Changing a two-helix minibinder against a Bacillota nucleotidyltransferase domain protein

The target is a nucleotidyltransferase domain-containing protein from Bacillota.

Target sequence: MADSQVQLADYYAKKYPYTFTRGLLKQKRNPSQRFQLAWGLARTLSSILKDQFGATKVVVFGSLINADRFTERSDIDLAVWGIPDDKFFAAVGVITGLNADFKIDLVDVSSCRNSLRQSIEKEGIEI

Starting binder sequence: SLAAIERLANNYAGAERRFLRLIRRAVRLGREGDPEEARRLIEKLQRKFELFQEEQAPEFARLLSQ

Co-folded model of the target and the binder:
């Protein structure tokens, strides 16, 4: 899984060194502890959203989908389906109140911009 | 308890900040692009936040009765 992706990345870096050198070299470094903590929190938040607020699907998007794009100031971006309209901002309040270490952006996919919905559906990672 | 009331107030404040940020973002996108889509998005956000606000009074009453 992660090892096979690293091996594939090494193959393409050797075959196309000008295209992959900068990006792939960064991928060989250990992920930051903050990136790993952010993913752990995202999975916990998904469970809360599903169990307490009726979410039927939760997707990570934005900078968390790629360690190279995730910085010390990055938000955790979560897209949700299925939260009733009267529970959405209650969910926002609870999940933003659970920690001080990360800013959480929660997006209701049923009422977001079309371009954002398309990006989430194309690039997001379901959790 | 007083801790539960404080948590509810803090959660409300977080939800309100998010709501206002989403509204400001939608207004900006309407000025830069599609005002009709922005208006539709603002109306949906406002409806969701109004529903949330209607739930706060009974939740405070429940906690105060403890």
């Amino acid at each position: 899984m992660a090892d096979s992706q690293v091996q594939l990345a090494d193959y393409y870096a050797k075959k196309y060194p000008y295209t992959f050198t900068r990006g792939l070299l960064k991928q060989k470094r250990n992920p930051s502890q903050r990136f790993q903590l952010a993913w752990g929190l995202a999975r916990t938040l998904s469970s809360i959203l599903k169990d307490q607020f009726g979410a039927t699907k939760v997707v990570v998007f934005g900078s968390l989908i790629n360690a190279d794009r995730f910085t010390e100031r990055s938000d955790i971006d979560l897209a949700v389906w299925g939260i009733p309209d009267d529970k959405f901002f209650a969910a926002v309040g609870v999940i933003t109140g659970l920690n001080a270490d990360f800013k959480i952006d929660l997006v209701d996919v049923s009422s977001c911009r079309n371009s954002l919905r398309q990006s989430i559906e194309k690039e997001g990672i379901e959790i | 308890s007083l801790a539960a009331i404080e948590r509810l107030a803090n959660n409300y404040a977080g939800a309100e900040r998010r709501f206002l940020r989403l509204i400001r973002r939608a207004v900006r996108l309407g000025r830069e692009g599609d005002p009709e889509e922005a208006r539709r998005l603002i109306e949906k956000l406002q409806r969701k936040f109004e529903l949330f606000q209607e739930e706060q009074a009974p939740e405070f009453a429940r906690l105060l009765s403890q």

All structures and binding effects described here are computed, not measured.

The predicted binding call for the first mutant, F19M, F49Y and E55I, is a large loss. In the starting binder, Phe19 on the first helix and Phe49 on the second both lie against the target's Phe89, while Glu55 forms a salt bridge with the target's Lys87. The mutant has no reliable docked position. Trading one ring for a flexible chain and adding a hydroxyl to the other may disturb the packing around Phe89. The starting sequence remains the working design.

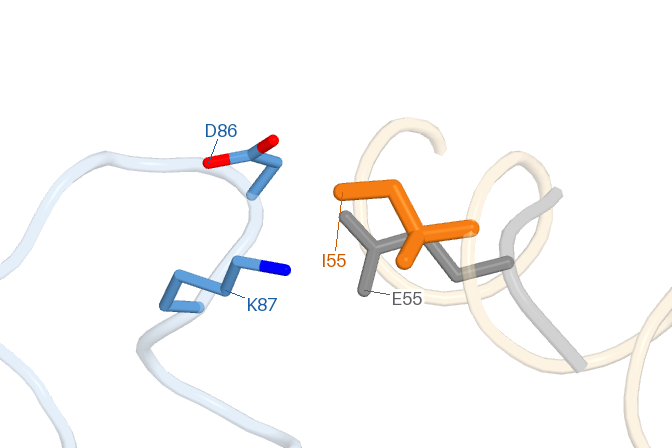
E55I overlaid on the earlier pose near target Asp86 and Lys87, with the old side chain gray, the new one orange and target residues blue, as in all close-ups. In every panel, a dashed line is a polar contact in that particular model; only those that persist from model to model count as bonds in the text.

Mutant L45V, R47E and L51I is predicted to have greatly diminished binding. On the binder's second helix, Leu45 grazes the target's Phe89, Arg47 grazes its Asp85, and Leu51 rests on its Asp85 and Asp86. No convincing complex emerges. A glutamate near these aspartates could be repelled, and valine and isoleucine, which branch close to the backbone, suit a helix less well than leucine.

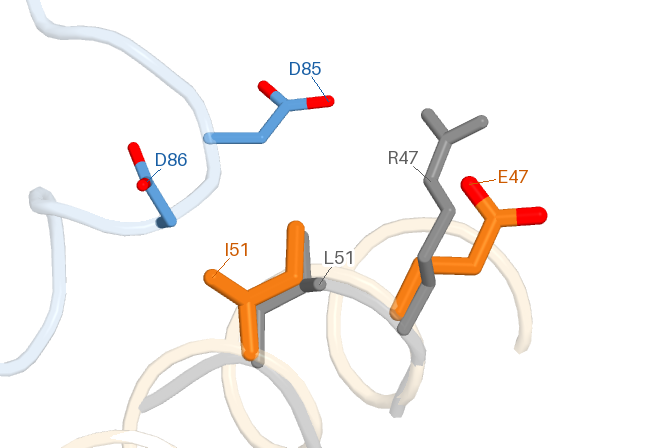
L51I and R47E overlaid on the earlier pose beside target Asp85 and Asp86.

Here N11F and L51F are examined. Predicted binding is sharply diminished by them. The binder's Asn11 sits against the target's Gly93, and phenylalanine there also reaches Ala90 and Val94, while Phe51 keeps the leucine's partners. However, the binder shifts: its Arg18 stops packing against the target's Asp105, and its Glu37 loses a hydrogen bond to the backbone of the target's Asn114. The added bulk seems to make local contact at the expense of the wider fit.

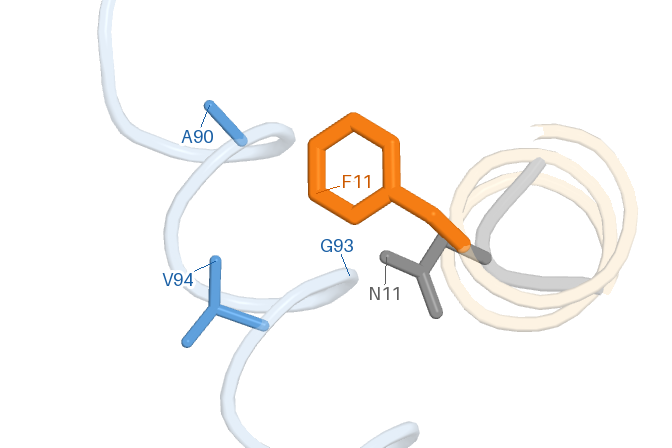
N11F with target Ala90, Gly93 and Val94, the old binder overlaid on the new pose.

For R18K, F49K and E55I, the computed call is a large loss. The binder's Arg18 lies on the target's Val92, pairs with its Asp105 and hydrogen-bonds to its Leu106 backbone. Lysine keeps the charge but offers fewer ways to hydrogen-bond, and Lys49 puts a charge where a ring met the target's Phe89. Either could matter, but the mutant's placement is too uncertain to tell.

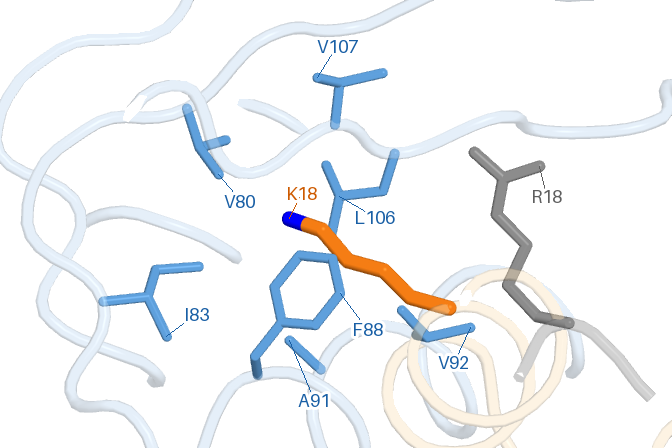
R18K overlaid on the earlier pose near target Phe88, Val92, Leu106 and Val107.

Mutant E50A and E55V leaves predicted binding about preserved. The binder's Glu50 has no lasting contact with the target, nor does its replacement. Val55 gives up the salt bridge to the target's Lys87 but also removes a negative charge from beside its Asp86, and these effects may cancel. The mutant is not adopted, though it suggests that losing this bridge does not explain the earlier E55I results.

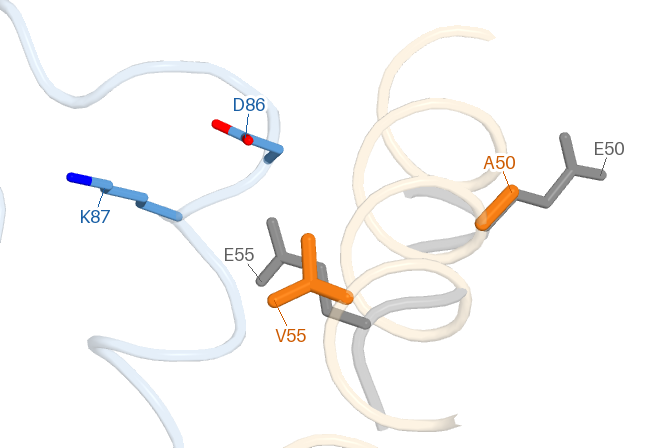
E55V and E50A shown with target Asp86 and Lys87.

Here E37N and K48H are examined, and modelled binding is greatly diminished. The binder's Lys48 lies along the target's Phe88 and Phe89, forms salt bridges with its Asp85 and Asp108, and hydrogen-bonds to its Ser111. Histidine is shorter and mostly uncharged, so it is unlikely to do all this. Asn37 may likewise fall short of the target's Asn114 backbone. The mutant does not dock convincingly.

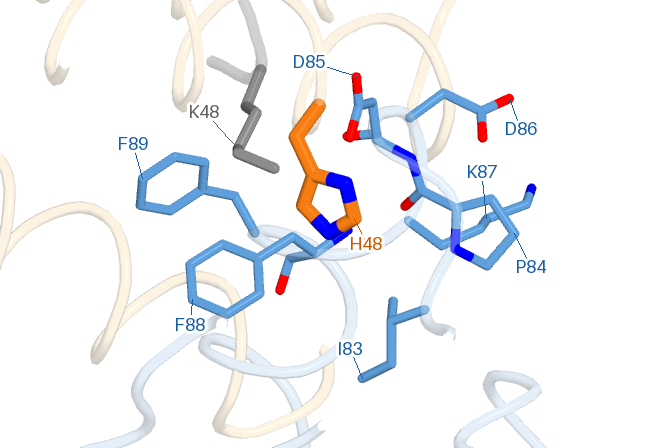
K48H overlaid on the earlier pose near target Asp85, Phe88 and Phe89.

The predicted call for F19Y and L41I is a gain. The binder's Tyr19 stays against the target's Phe89, and Ile41, like the leucine before it, lies on the target's loop of Ser111, Cys112 and Arg113. Since the partners are unchanged, the contacts do not explain the gain, although a subtler improvement in shape is possible. Both changes enter the working design.

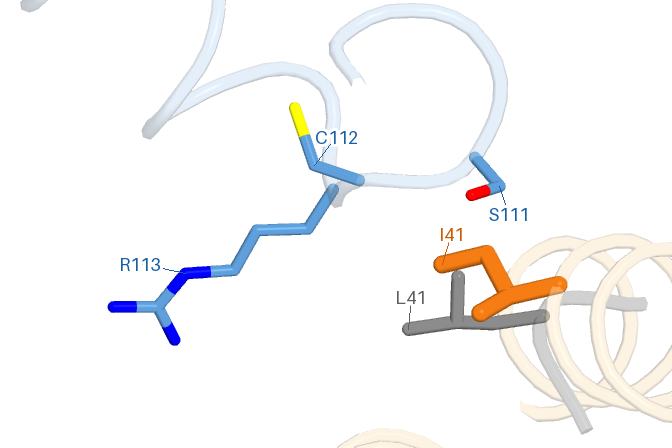
L41I beside target Ser111, Cys112 and Arg113.

Mutant L45I, K48N and F52Y is expected to show much diminished binding. The binder's Leu45 only brushes the target, but Lys48 bridges to the target's Asp85 and Asp108, and Phe52 covers its Phe89 and Ala90. Asparagine cannot make those salt bridges, and tyrosine brings a hydroxyl to a nonpolar patch. These are only likely causes, since no dependable pose is found.

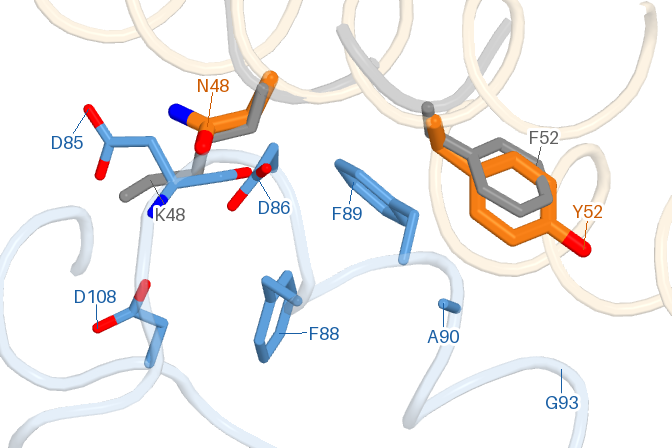
K48N and F52Y overlaid on the earlier pose near target Asp85, Phe89, Ala90 and Asp108.

Here L22R and F52W are examined. They greatly diminish predicted binding. The binder's Leu22 lies against the target's Phe89, whereas Arg22 turns to its Asp105 and Leu106 backbone. The binder's Arg18 gives up its own bond to that backbone and bonds to the target's Ile104 instead. Trp52 keeps the old partners, and the binder's Lys48 gains a hydrogen bond to the target's Ser110. New polar contacts apparently cannot make up for disturbed packing around Phe89.

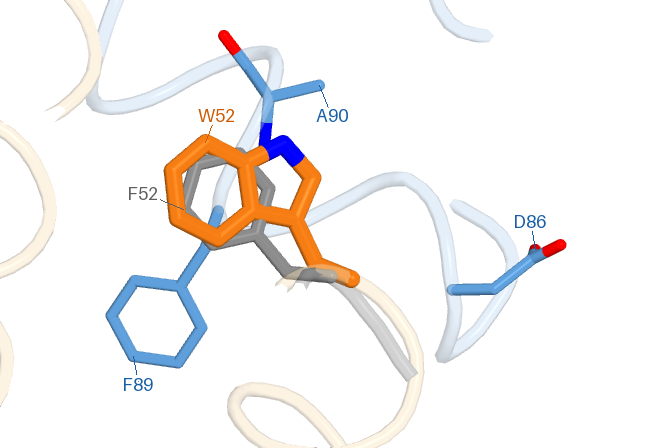
F52W beside target Asp86, Phe89 and Ala90.

The computed call for N11E, L29I and E37N is a large loss. The binder's Leu29 and Glu37 both lie against the target's Arg113, and Glu37 also hydrogen-bonds to its Asn114. Shortening the glutamate and reshaping the leucine may loosen this end of the interface, while Glu11 would set a charge against the target's Gly93. The mutant finds no well-defined position, as with the earlier one containing E37N.

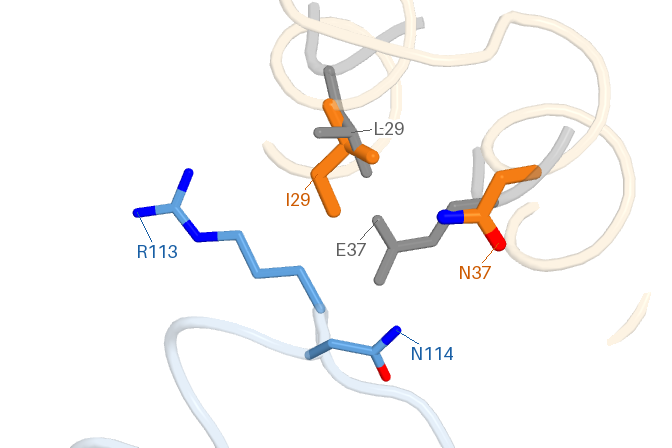
E37N and L29I overlaid on the earlier pose beside target Arg113 and Asn114.

Mutant N11G, K48S and F49L has strongly diminished predicted binding. Every change makes a binder side chain smaller. Gly11 leaves little to meet the target's Gly93 and can weaken the helix, Ser48 lacks the charge to pair with the target's aspartates, and Leu49 offers no ring to its Phe89. With no trustworthy complex, their shares cannot be separated.

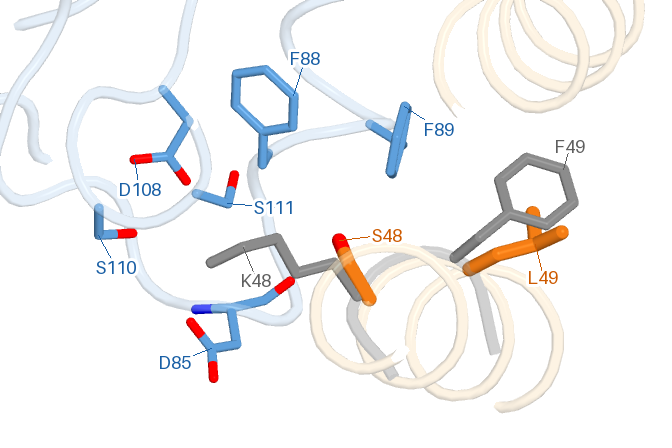
K48S and F49L overlaid on the earlier pose near target Asp85, Phe88, Phe89 and Asp108.

Here R18H, L22F and F52T are examined, and computed binding is much diminished. His18 would give up the arginine's salt bridge to the target's Asp105. The other changes alter the binder's grip on the target's Phe89, adding bulk at position 22 and removing a ring at 52. That could spoil the fit, but the mutant cannot be placed reliably.

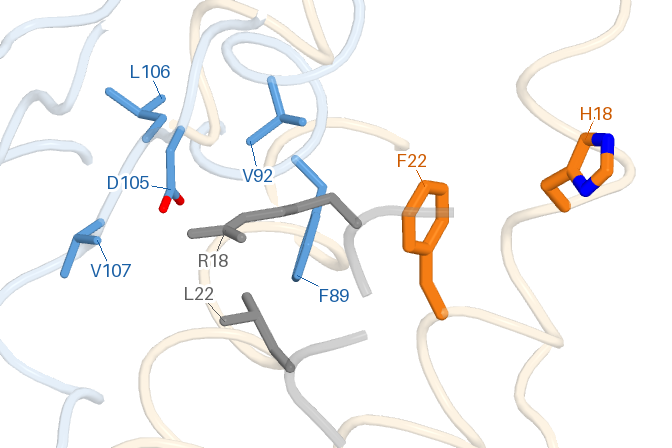
R18H and L22F overlaid on the earlier pose near target Phe89, Val92, Asp105 and Leu106.

For I41V, K44L and L51Y, the predicted call is a large loss. The binder's Ile41 lies on the target's loop from Ser111 to Arg113, and its Lys44 hydrogen-bonds to the backbone of the target's Ser110. Valine would fill less space, leucine cannot make that bond, and Tyr51 may crowd the target's Asp85 and Asp86. No clear binding mode results.

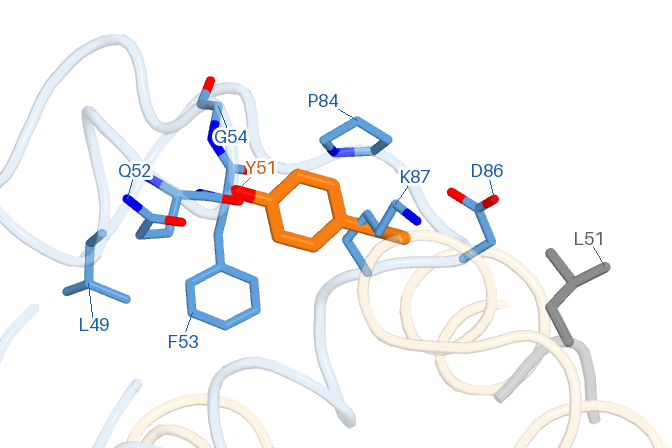
L51Y overlaid on the earlier pose near target Pro84, Asp86 and Lys87.

Mutant G14R and R39Q shows enhanced predicted binding. Gly14, on the binder's first helix, hardly reaches the target's Val92 and Thr96. Arg14 lies along the target's Thr96 and Gly97 and hydrogen-bonds to its Gly93 backbone. Elsewhere, the binder's Lys48 gains a bond to the target's Ser110, and Glu55 settles against the target's Asp86. Position 39 has no regular target contact either way, so Arg14 is the likelier contributor, though it is not tested alone. Both changes join the working design.

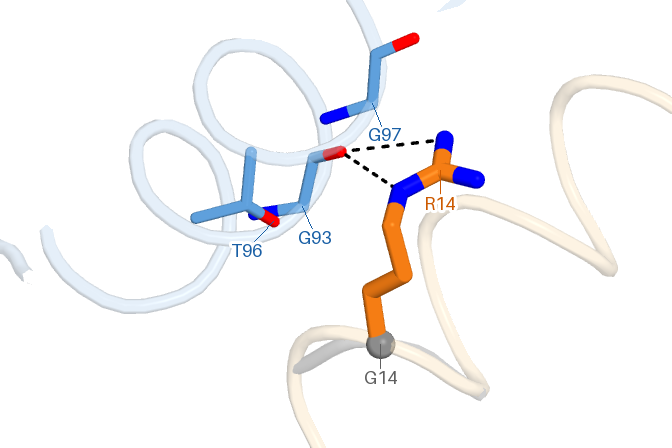
G14R with target Gly93, Thr96 and Gly97, the old binder overlaid on the new pose.

Here A4L and R62H are examined. Predicted binding is essentially unaffected. Near the binder's two ends, Ala4 skims the target's Val6 and Arg62 pairs with its Asp3, and neither replacement keeps a consistent contact. These outlying interactions seem to add little, and the working design stays as it is.

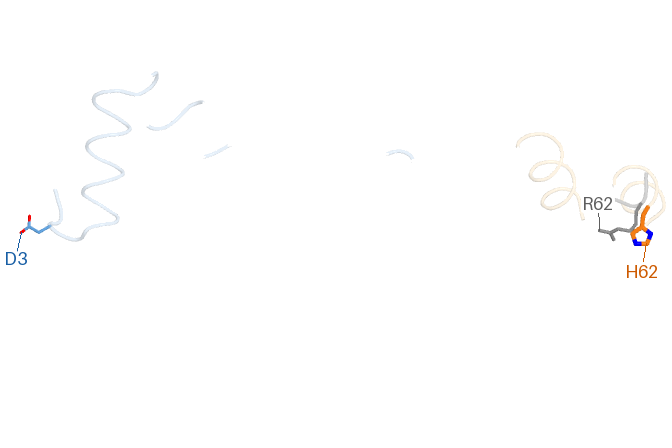
R62H shown with target Asp3.

The modelled call for R18H, E55V and P58I is a gain. The binder's His18 keeps the hydrogen bond to the target's Leu106 backbone and lies against its Val92, Asp105 and Leu106, while the binder's Arg25 takes over the salt bridge to Asp105. Val55 again gives up the pairing with the target's Lys87 and removes a like charge near its Asp86. Ile58 makes no persistent contact, but replacing proline may steady the second helix. All three are carried forward. Since histidine is tolerated here, the earlier R18H mutant more probably suffered from L22F or F52T.

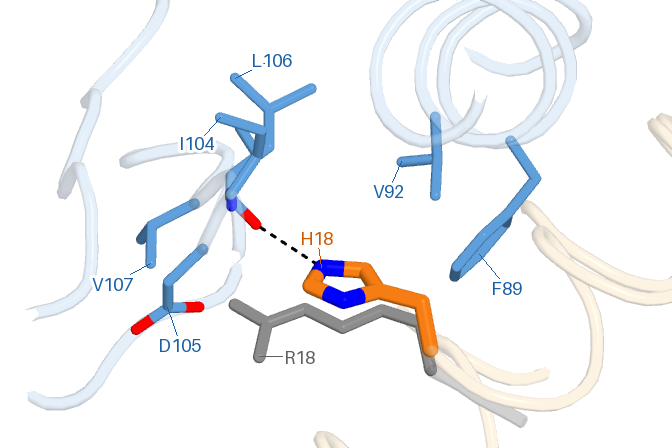
R18H near target Val92, Asp105 and Leu106.

Mutant I41M and F52K has greatly diminished computed binding. The binder's Met41 keeps the target's Cys112 and Arg113 but loses its Ser111. The binder's Leu45 also leaves Ser111, and Lys48 loses its bond to the target's Ser110. Lys52 still touches the target's Phe89 and Ala90, but a flexible, charged chain is probably a poor substitute for a ring on this nonpolar surface.

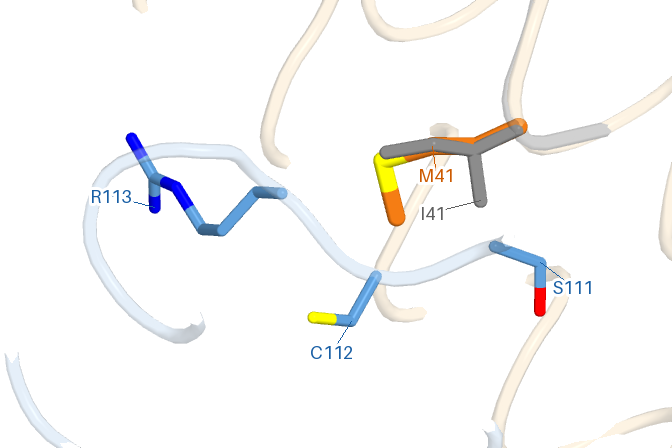
I41M beside target Ser111, Cys112 and Arg113.

Here R14Y, R21P and L22F are examined, and predicted binding is sharply diminished. The binder's Tyr14 still covers the target's Thr96 and Gly97 but loses the hydrogen bond to its Gly93. Pro21 drops faint contacts with the target's Ile104 and Asp105 and may kink the first helix. Phe22 reaches the target's Phe88 as well as Phe89, yet the binder moves, parting its His18 from the target's Asp105 and its Lys48 from the target's Ser110. Extra ring contact again comes with a displaced interface.

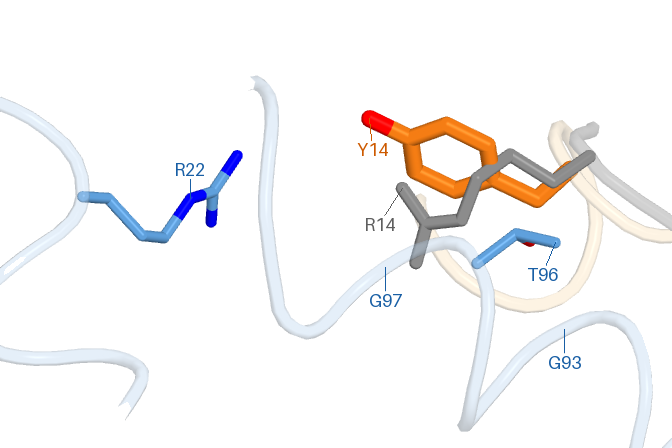
R14Y with target Gly93, Thr96 and Gly97, the old binder overlaid on the new pose.

The predicted call for R25S, F49I and L51I is a loss. The binder's Ser25 cannot keep the salt bridge to the target's Asp105, and His18 also stops packing on that aspartate. Ile49 still meets the target's Phe89, while Ile51 keeps its Asp86 but not Asp85, and the bond from the binder's Lys48 to the target's Ser110 goes. The loss is milder than the others, perhaps because the hydrophobic contact with Phe89 survives. The working design is retained.

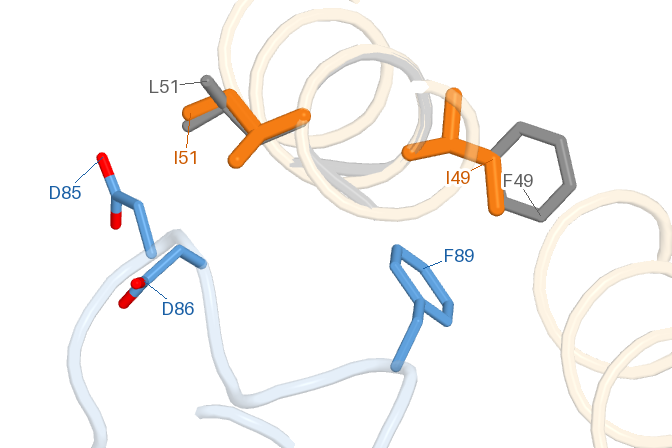
L51I and F49I with target Asp85, Asp86 and Phe89, the old binder overlaid on the new pose.

The best design overall carries G14R, R18H, F19Y, R39Q, L41I, E55V and P58I. It is predicted to bind far better than the start, with a confidently modelled interface.

Final binder sequence: SLAAIERLANNYARAERHYLRLIRRAVRLGREGDPEEAQRIIEKLQRKFELFQEVQAIEFARLLSQ

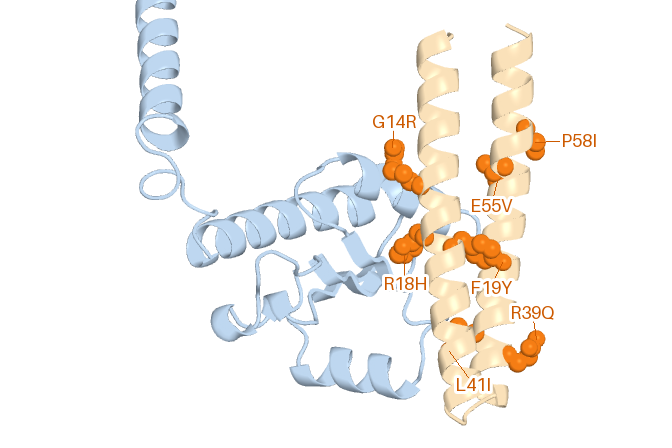
The final complex, with the target pale blue, the binder pale orange and the side chains that differ from the start as orange spheres.

The predictions favor a binder that closely surrounds the target's Phe89 with Ala15, Tyr19, Leu22, Phe49 and Phe52. They also favor a long, positive Lys48 that crosses this patch to the target's Asp85 and Asp108, with Arg47 also pairing with Asp85 and Leu51 alongside. Along the binder's first helix, they favor a modest Asn11 and a long Arg14 against the target's helix around Gly93, with His18 bonded to the target's Leu106 backbone and Arg25 paired with its Asp105. The target's stretch from Ser110 to Asn114 is best met by the binder's hydrophobic Leu29 and Ile41 and its long, polar Glu37 and Lys44.

The predictions disfavor shortening Lys48 or Glu37, putting charges or bulkier side chains into the nonpolar group around the target's Phe89, and placing rings at binder positions 11 or 51. The salt bridges from binder positions 55 and 62 appear dispensable. Because every mutant combines changes, these preferences are inferences from the whole pattern and are less certain for any single residue.